Editing a nanobody against a Corallococcus cupin

The target was a cupin type-2 domain-containing protein from Corallococcus.

Target sequence: MARAIIKKASEADERRPFVSHGEASILNLGALSIGRGYFEPGWQWSKHVKPIAGTETCEVVHTLSVLSGRMHIQMKDGQEVDLEPGDVAFIPSGHDAWVVGNEPCRVVDFTGAEDYAVARAGKEEPEQPSLQ

Starting nanobody, numbered sequentially rather than by an antibody scheme: QVQLVESGGGLVQPGGSLRLSCAASGFTLSDYIMGWYRQAPGKQRELVARFINEDDKDYADSVKGRFTISGDNAKNTVYLQMNSLKPEDTAVYYCNAVRKDPKRSIFDWFYWGQGTQVTVSS

A model of the two together, with the target as the first chain:
């Protein structure tokens, strides 16, 4: 039988620092992994992640919940979005982003959860990939 | 599981040479853009060299002509040959991998190694 697994953000299994001003991290919870994002004031994707990614915009799709702080998303197609604590958001590929204000922004990223929800809509038990 | 393990750092005199290695496991080298970054005390992590393939490599201006990045697909390893080292090259050097065709998740986007210290001093 599976046991309860509890982890603090400081106990991340993988850390993926940006060039500065923050990091993404991975928390493995058995069959499921969760991403966390930590973004300091002054963080901007095109300043602090683009040098790593090498693309014009962030091409990663995010499904995320904002835990604290505020962030602005600028989509390639011109859409502008402000994220606040408590928001749950789907952010398509093709964006820039930056922290708004003087407080760090913290998020939980769980993009894989959308595939589970789609499978519930009338299919047999969903097949989920193994997470490592 | 993806892992990047750096080796080859150390203490060297100005004008000397070092060769850094980054052994990758858990993925095929050619599916990723491999790179070397460095971070000196009080500075942000900066790009040193990027290896897209044998015909497509980038270098920071400060290292052009002195550093050479190369890959060995058979060994799943990327190298950084550092010649004519200067005190300002002193930093922790990090191997990096960025997926060429990014997934829709942060779980398989980019990875860092643990870092290897390079110290250039007499």

All structures and binding outcomes here were predicted by a model, and none was measured in the laboratory.

The first trial made R50N in the binder's CDR2, and F107I and D108N in CDR3. R50 had hydrogen-bonded to the backbone of target P51. F107 had lain against target I26, S33 and I34, its backbone bonding to target R16, which D108 only grazed. This variant was a weaker predicted hit than the starting design, which remained the incumbent. It had no reliable pose, but the shorter asparagine may have fallen short of target P51.

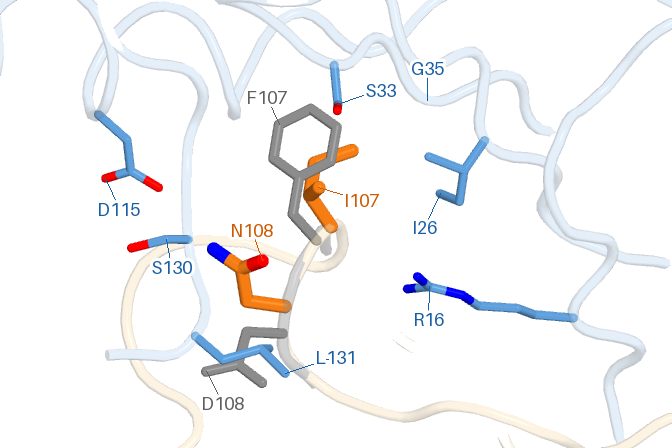
F107I and D108N near target R16, I26 and S33, with old side chains gray, new ones orange and target residues blue. Throughout, dashed lines are the polar contacts of just the one model drawn; only those that persist from model to model count as bonds in the text.

Trial 2 made R104L, I106W and Y111D in CDR3. R104 had brushed target V60, V61 and T111, I106 had contacted target R16, I26 and D109, and Y111 had rested on target R16. According to the prediction, the variant bound worse than the incumbent. Its placement was uncertain, leaving the cause unclear.

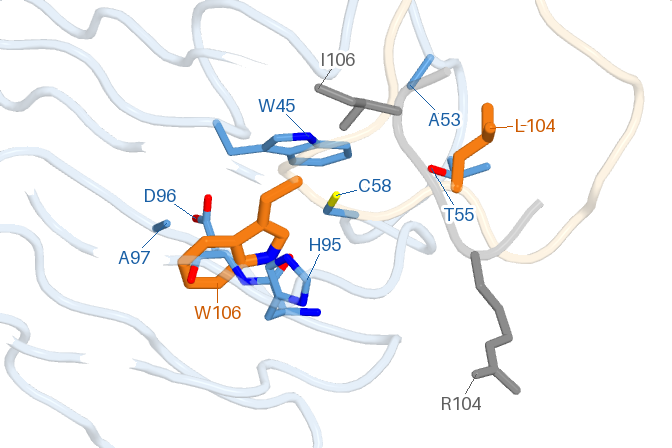
I106W and R104L, overlaid on the earlier pose, near target W45, A53 and T55.

Trial 3 combined K103F, F107Y and Y111G. K103 had lacked a stable partner, while both aromatics had contacted target R16. These edits reduced predicted affinity. No dependable pose emerged, though glycine may have removed packing and loosened the loop.

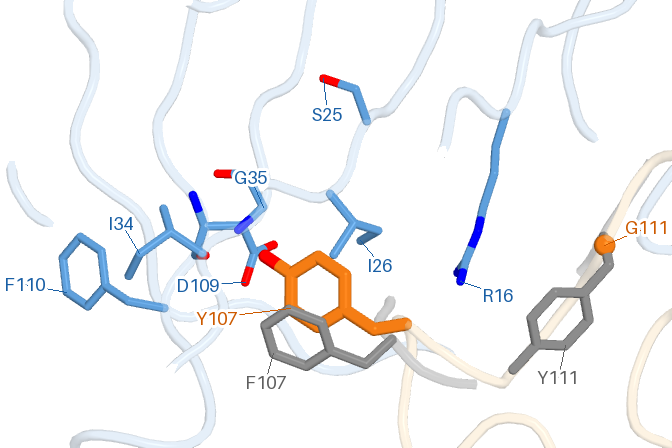
F107Y and Y111G, overlaid on the earlier pose, near target R16, I26 and G35.

Trial 4 introduced V98Y, R104W and I106Y. V98 had sat against I52 in a target helix, R104 near target V60, and I106 against target I26. In a word, the prediction was worse. The binder was not reliably placed, and three new aromatics may have crowded the interface.

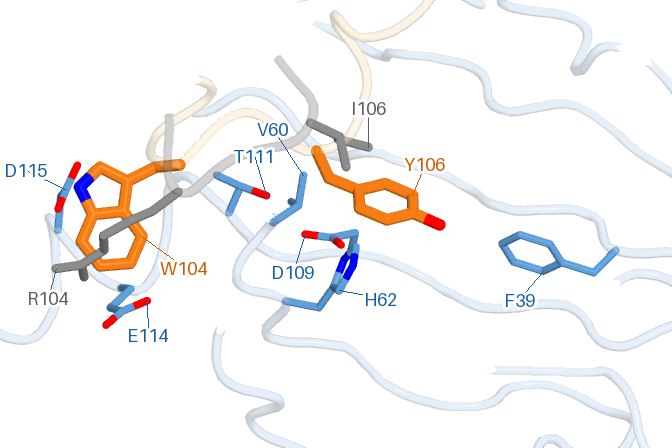
I106Y and R104W near target F39, V60 and H62.

Trial 5 made N96D, K103N and D108L. N96 had skimmed target I52 and D108 target R16, while K103 had held no lasting contact. The result was a weaker predicted hit than the incumbent. The pose was uncertain, and the faint original contacts did not explain the decline.

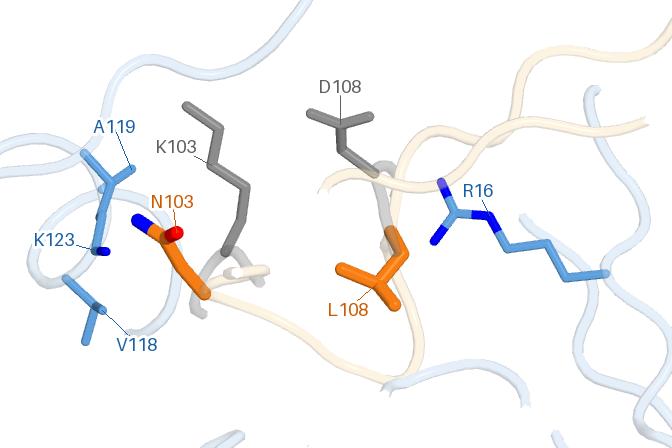
D108L and K103N near target R16, V118 and A119.

Trial 6 made P102R, K103R and I106W. Only I106 had engaged the target steadily, through a backbone bond to R16 and packing against I26 and D109. The variant was predicted to bind better and became the incumbent. Neither arginine found a stable partner, but W106 lay against target F39, V60 and H62 and hydrogen-bonded to that histidine. The broad indole plausibly covered more surface, although it had also appeared in the poorer trial 2, so the gain belonged to the combination.

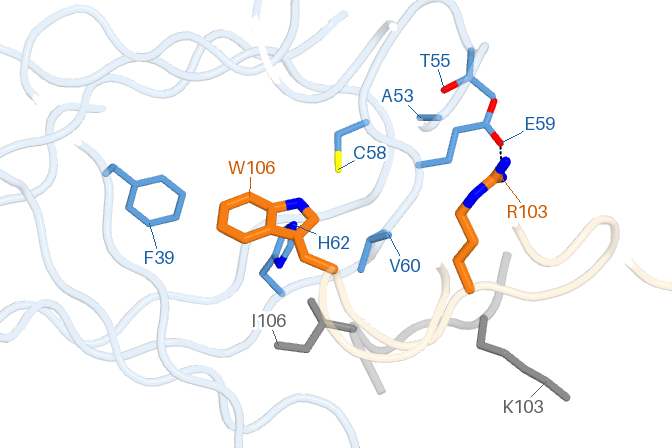
I106W and K103R near target F39, V60 and H62.

Trial 7 paired F107D with Y111D. Both old residues had contacted target R16, and F107 had also covered target A24, I26, G35 to G37 and D109. The pair sharply reduced predicted affinity. No trustworthy pose remained, perhaps because two aromatics had gone with nothing to replace their packing.

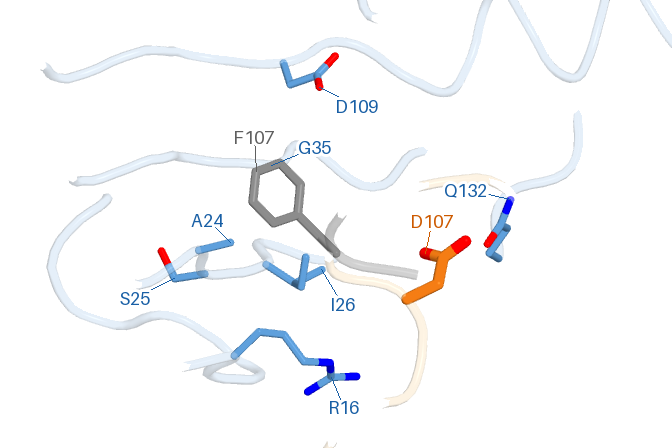
F107D near target R16, A24 and I26.

Trial 8 combined D58E in CDR2 with F107D. D58 had lacked a regular partner, whereas F107 had spread across the target's strands. In short, the prediction was far worse. The pose was again unreliable, and the edit shared with trial 7 suggested that this incumbent depended on F107.

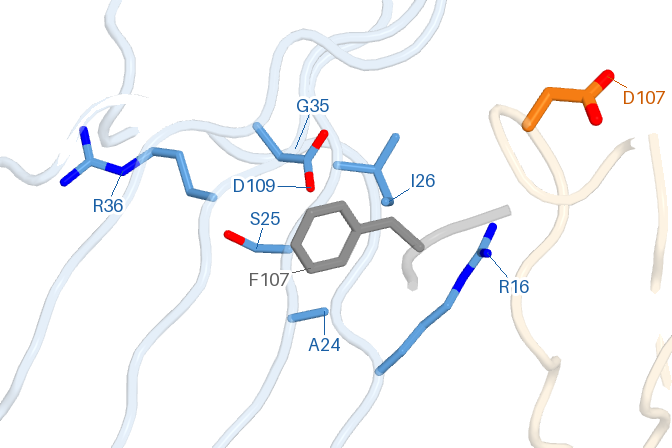
F107D, overlaid on the earlier pose, near target A24, I26 and G35.

Trial 9 made F110D and Y111N. F110 had nestled against target R16, F18 and I52, with a backbone bond to that arginine, on which Y111 also leaned. This was a much weaker predicted hit than the incumbent. The model could not settle on a pose, possibly because small polar side chains left that largely hydrophobic patch uncovered.

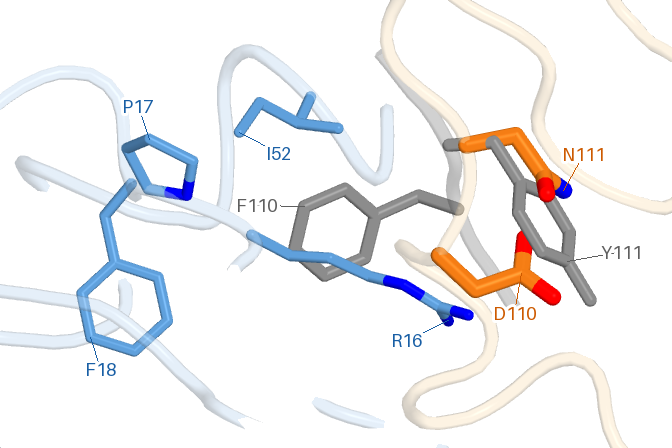
F110D and Y111N, overlaid on the earlier pose, near target R16, F18 and I52.

Trial 10 made N96T, R103I and F107L. N96 had grazed target I52, R103 had lacked a steady partner, and F107 had covered the patch around target I26. According to the prediction, the variant bound far worse. Its placement was doubtful, though leucine may have been too small to replace the ring in this arrangement.

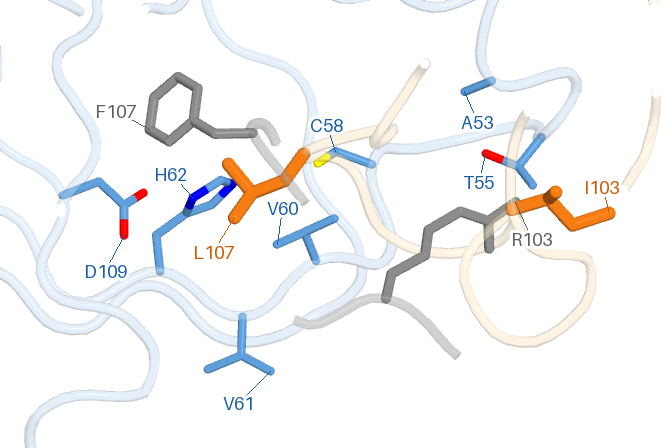
F107L and R103I, overlaid on the earlier pose, near target V60, H62 and D109.

Trial 11 combined F107D, D108F and Y111D. F107 had covered the target's strands, Y111 had rested on target R16, and D108 had only skimmed it. These edits boosted predicted affinity, and the variant became the incumbent. The pose shifted, with F108 against target A53 and V60, D107 against target R16 and I26, and D111 against target R15 and P17. Only D108F separated this variant from trial 7, so it accounted for the rescue. The new ring probably supplied a hydrophobic anchor that made F107 dispensable.

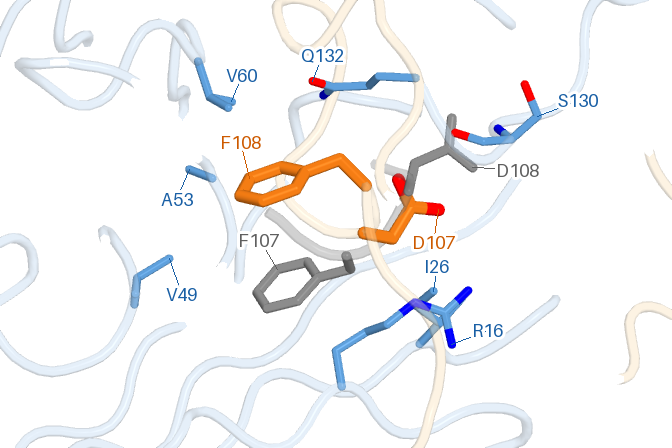
F107D and D108F near target I26, A53 and V60.

Trial 12 made R104Q, F108I and F110Y. R104 had formed a salt bridge with target E127, F108 had covered target A53 and V60, and F110 had touched target L131. Put briefly, the prediction was much worse. There was no convincing pose, and losing either the charge pair or the ring at 108 could have contributed.

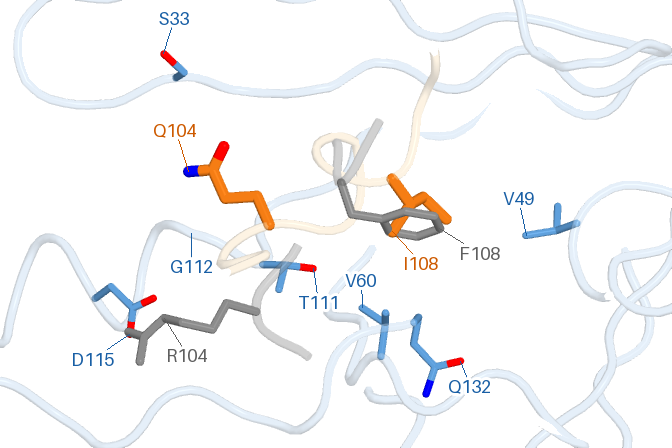
F108I and R104Q near target V49, V60 and T111.

Trial 13 paired D58E with R99N. D58 had made no persistent contact, and R99 had lain against target L131. The variant was a stronger predicted hit and became the incumbent. Neither new residue steadily touched the target. Elsewhere, binder R103 gained target T55, while R102 lost target A53 and W106 lost target G37. These small changes did not explain the gain.

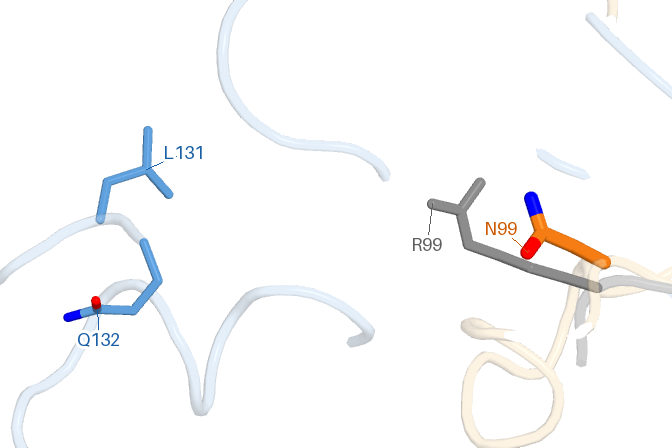
R99N near target L131 and Q132.

Trial 14 restored starting residues through W106I, D107F and D111Y. W106 had by then covered target A24 to I26, G35 and T111, and D107 had touched target I26. D111 had held target R15 through a salt bridge and a backbone hydrogen bond. The variant was predicted to bind far worse than the incumbent. The pose moved, I106 made only a backbone bond to target R16, and Y111 returned to that arginine. F107 lay against target I26, I34, G35 and G112, which apparently could not offset losing the tryptophan's packing and the salt bridge.

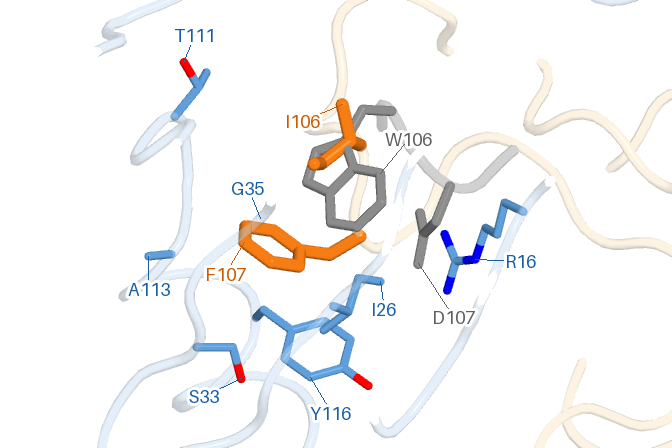
W106I and D107F near target R16, I26 and G35.

Trial 15 made R50Y, R104N and W106Y. R50 had bonded to the backbone of target P51, R104 had formed a salt bridge with target E59, and W106 had covered the target's strands. The edits greatly reduced predicted affinity. No reliable pose emerged, plausibly because three interactions were disturbed at once.

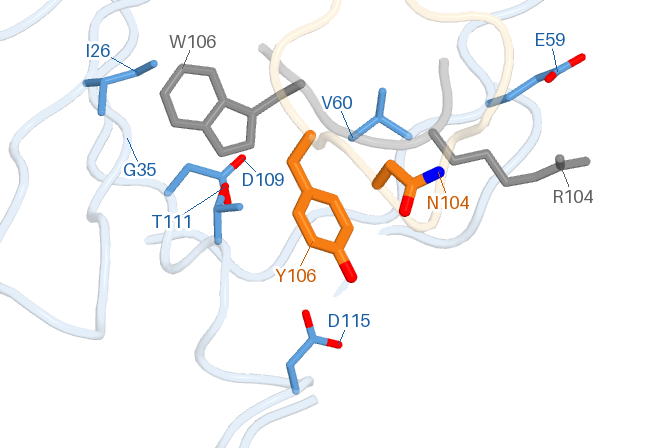
W106Y and R104N, overlaid on the earlier pose, near target I26, G35 and E59.

Trial 16 made V98F, W106S and D111I. V98 had touched target I52, W106 had covered target I26 and its neighbors, and D111 had paired with target R15. In brief, the prediction was far worse. The pose was uncertain, but serine probably left a gap, and isoleucine could not form a salt bridge.

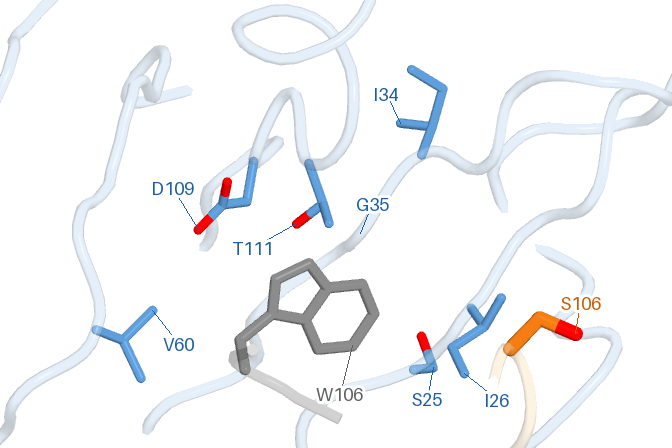
W106S, overlaid on the earlier pose, near target S25, I26 and G35.

Trial 17 made R50K, R104Y and D111R. The old residues had bonded to target P51, E59 and R15, respectively. This was a much weaker predicted hit than the incumbent. It could not be placed with confidence, perhaps because both salt bridges were removed and R111 would repel target R15.

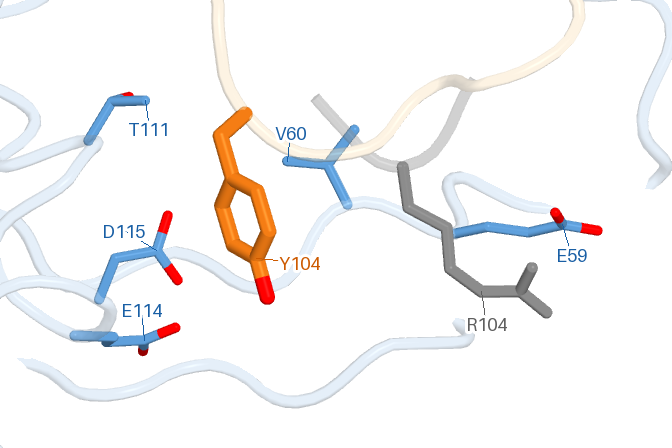
R104Y, overlaid on the earlier pose, near target E59, V60 and T111.

The best design was therefore that of trial 13, carrying D58E, R99N, P102R, K103R, I106W, F107D, D108F and Y111D. It was predicted to bind far better than the start, with moderate confidence in its interface.

Final sequence: QVQLVESGGGLVQPGGSLRLSCAASGFTLSDYIMGWYRQAPGKQRELVARFINEDDKEYADSVKGRFTISGDNAKNTVYLQMNSLKPEDTAVYYCNAVNKDRRRSWDFWFDWGQGTQVTVSS

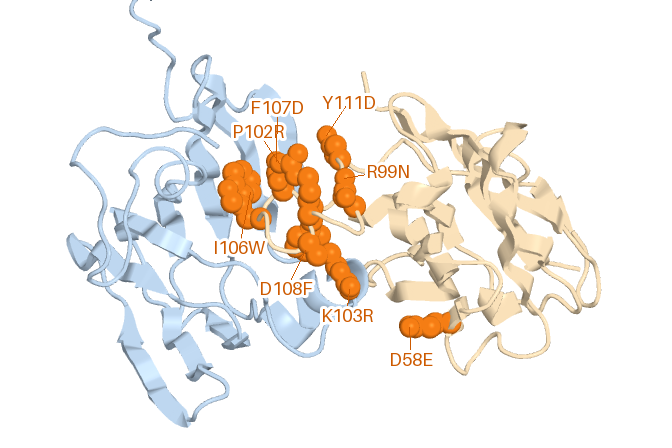
The final complex, with the target pale blue, the binder pale orange and side chains that differ from the start as orange spheres.

The predictions favored a CDR3 with aromatic anchors flanked by complementary charges. Binder W106 covered the target's strands around I26, F108 met target I52, A53 and V60, and the unedited W109 lay along target R16 to F18. Position 104 appeared to suit a positive side chain facing target E59, and position 111 a negative one facing target R15. Around these, binder Y37 and R50 bonded to the backbone of target P51, V98 and W112 rested on target I52, and Q44 and R45 held the target loop at V19 and S20.

The predictions disfavored combinations that shrank the anchors, removed the charge pairs or replaced R50, although grouped edits left individual effects uncertain. Aspartate at 107 was favored only alongside F108, so the modelled lesson was to avoid removing one aromatic anchor without supplying another.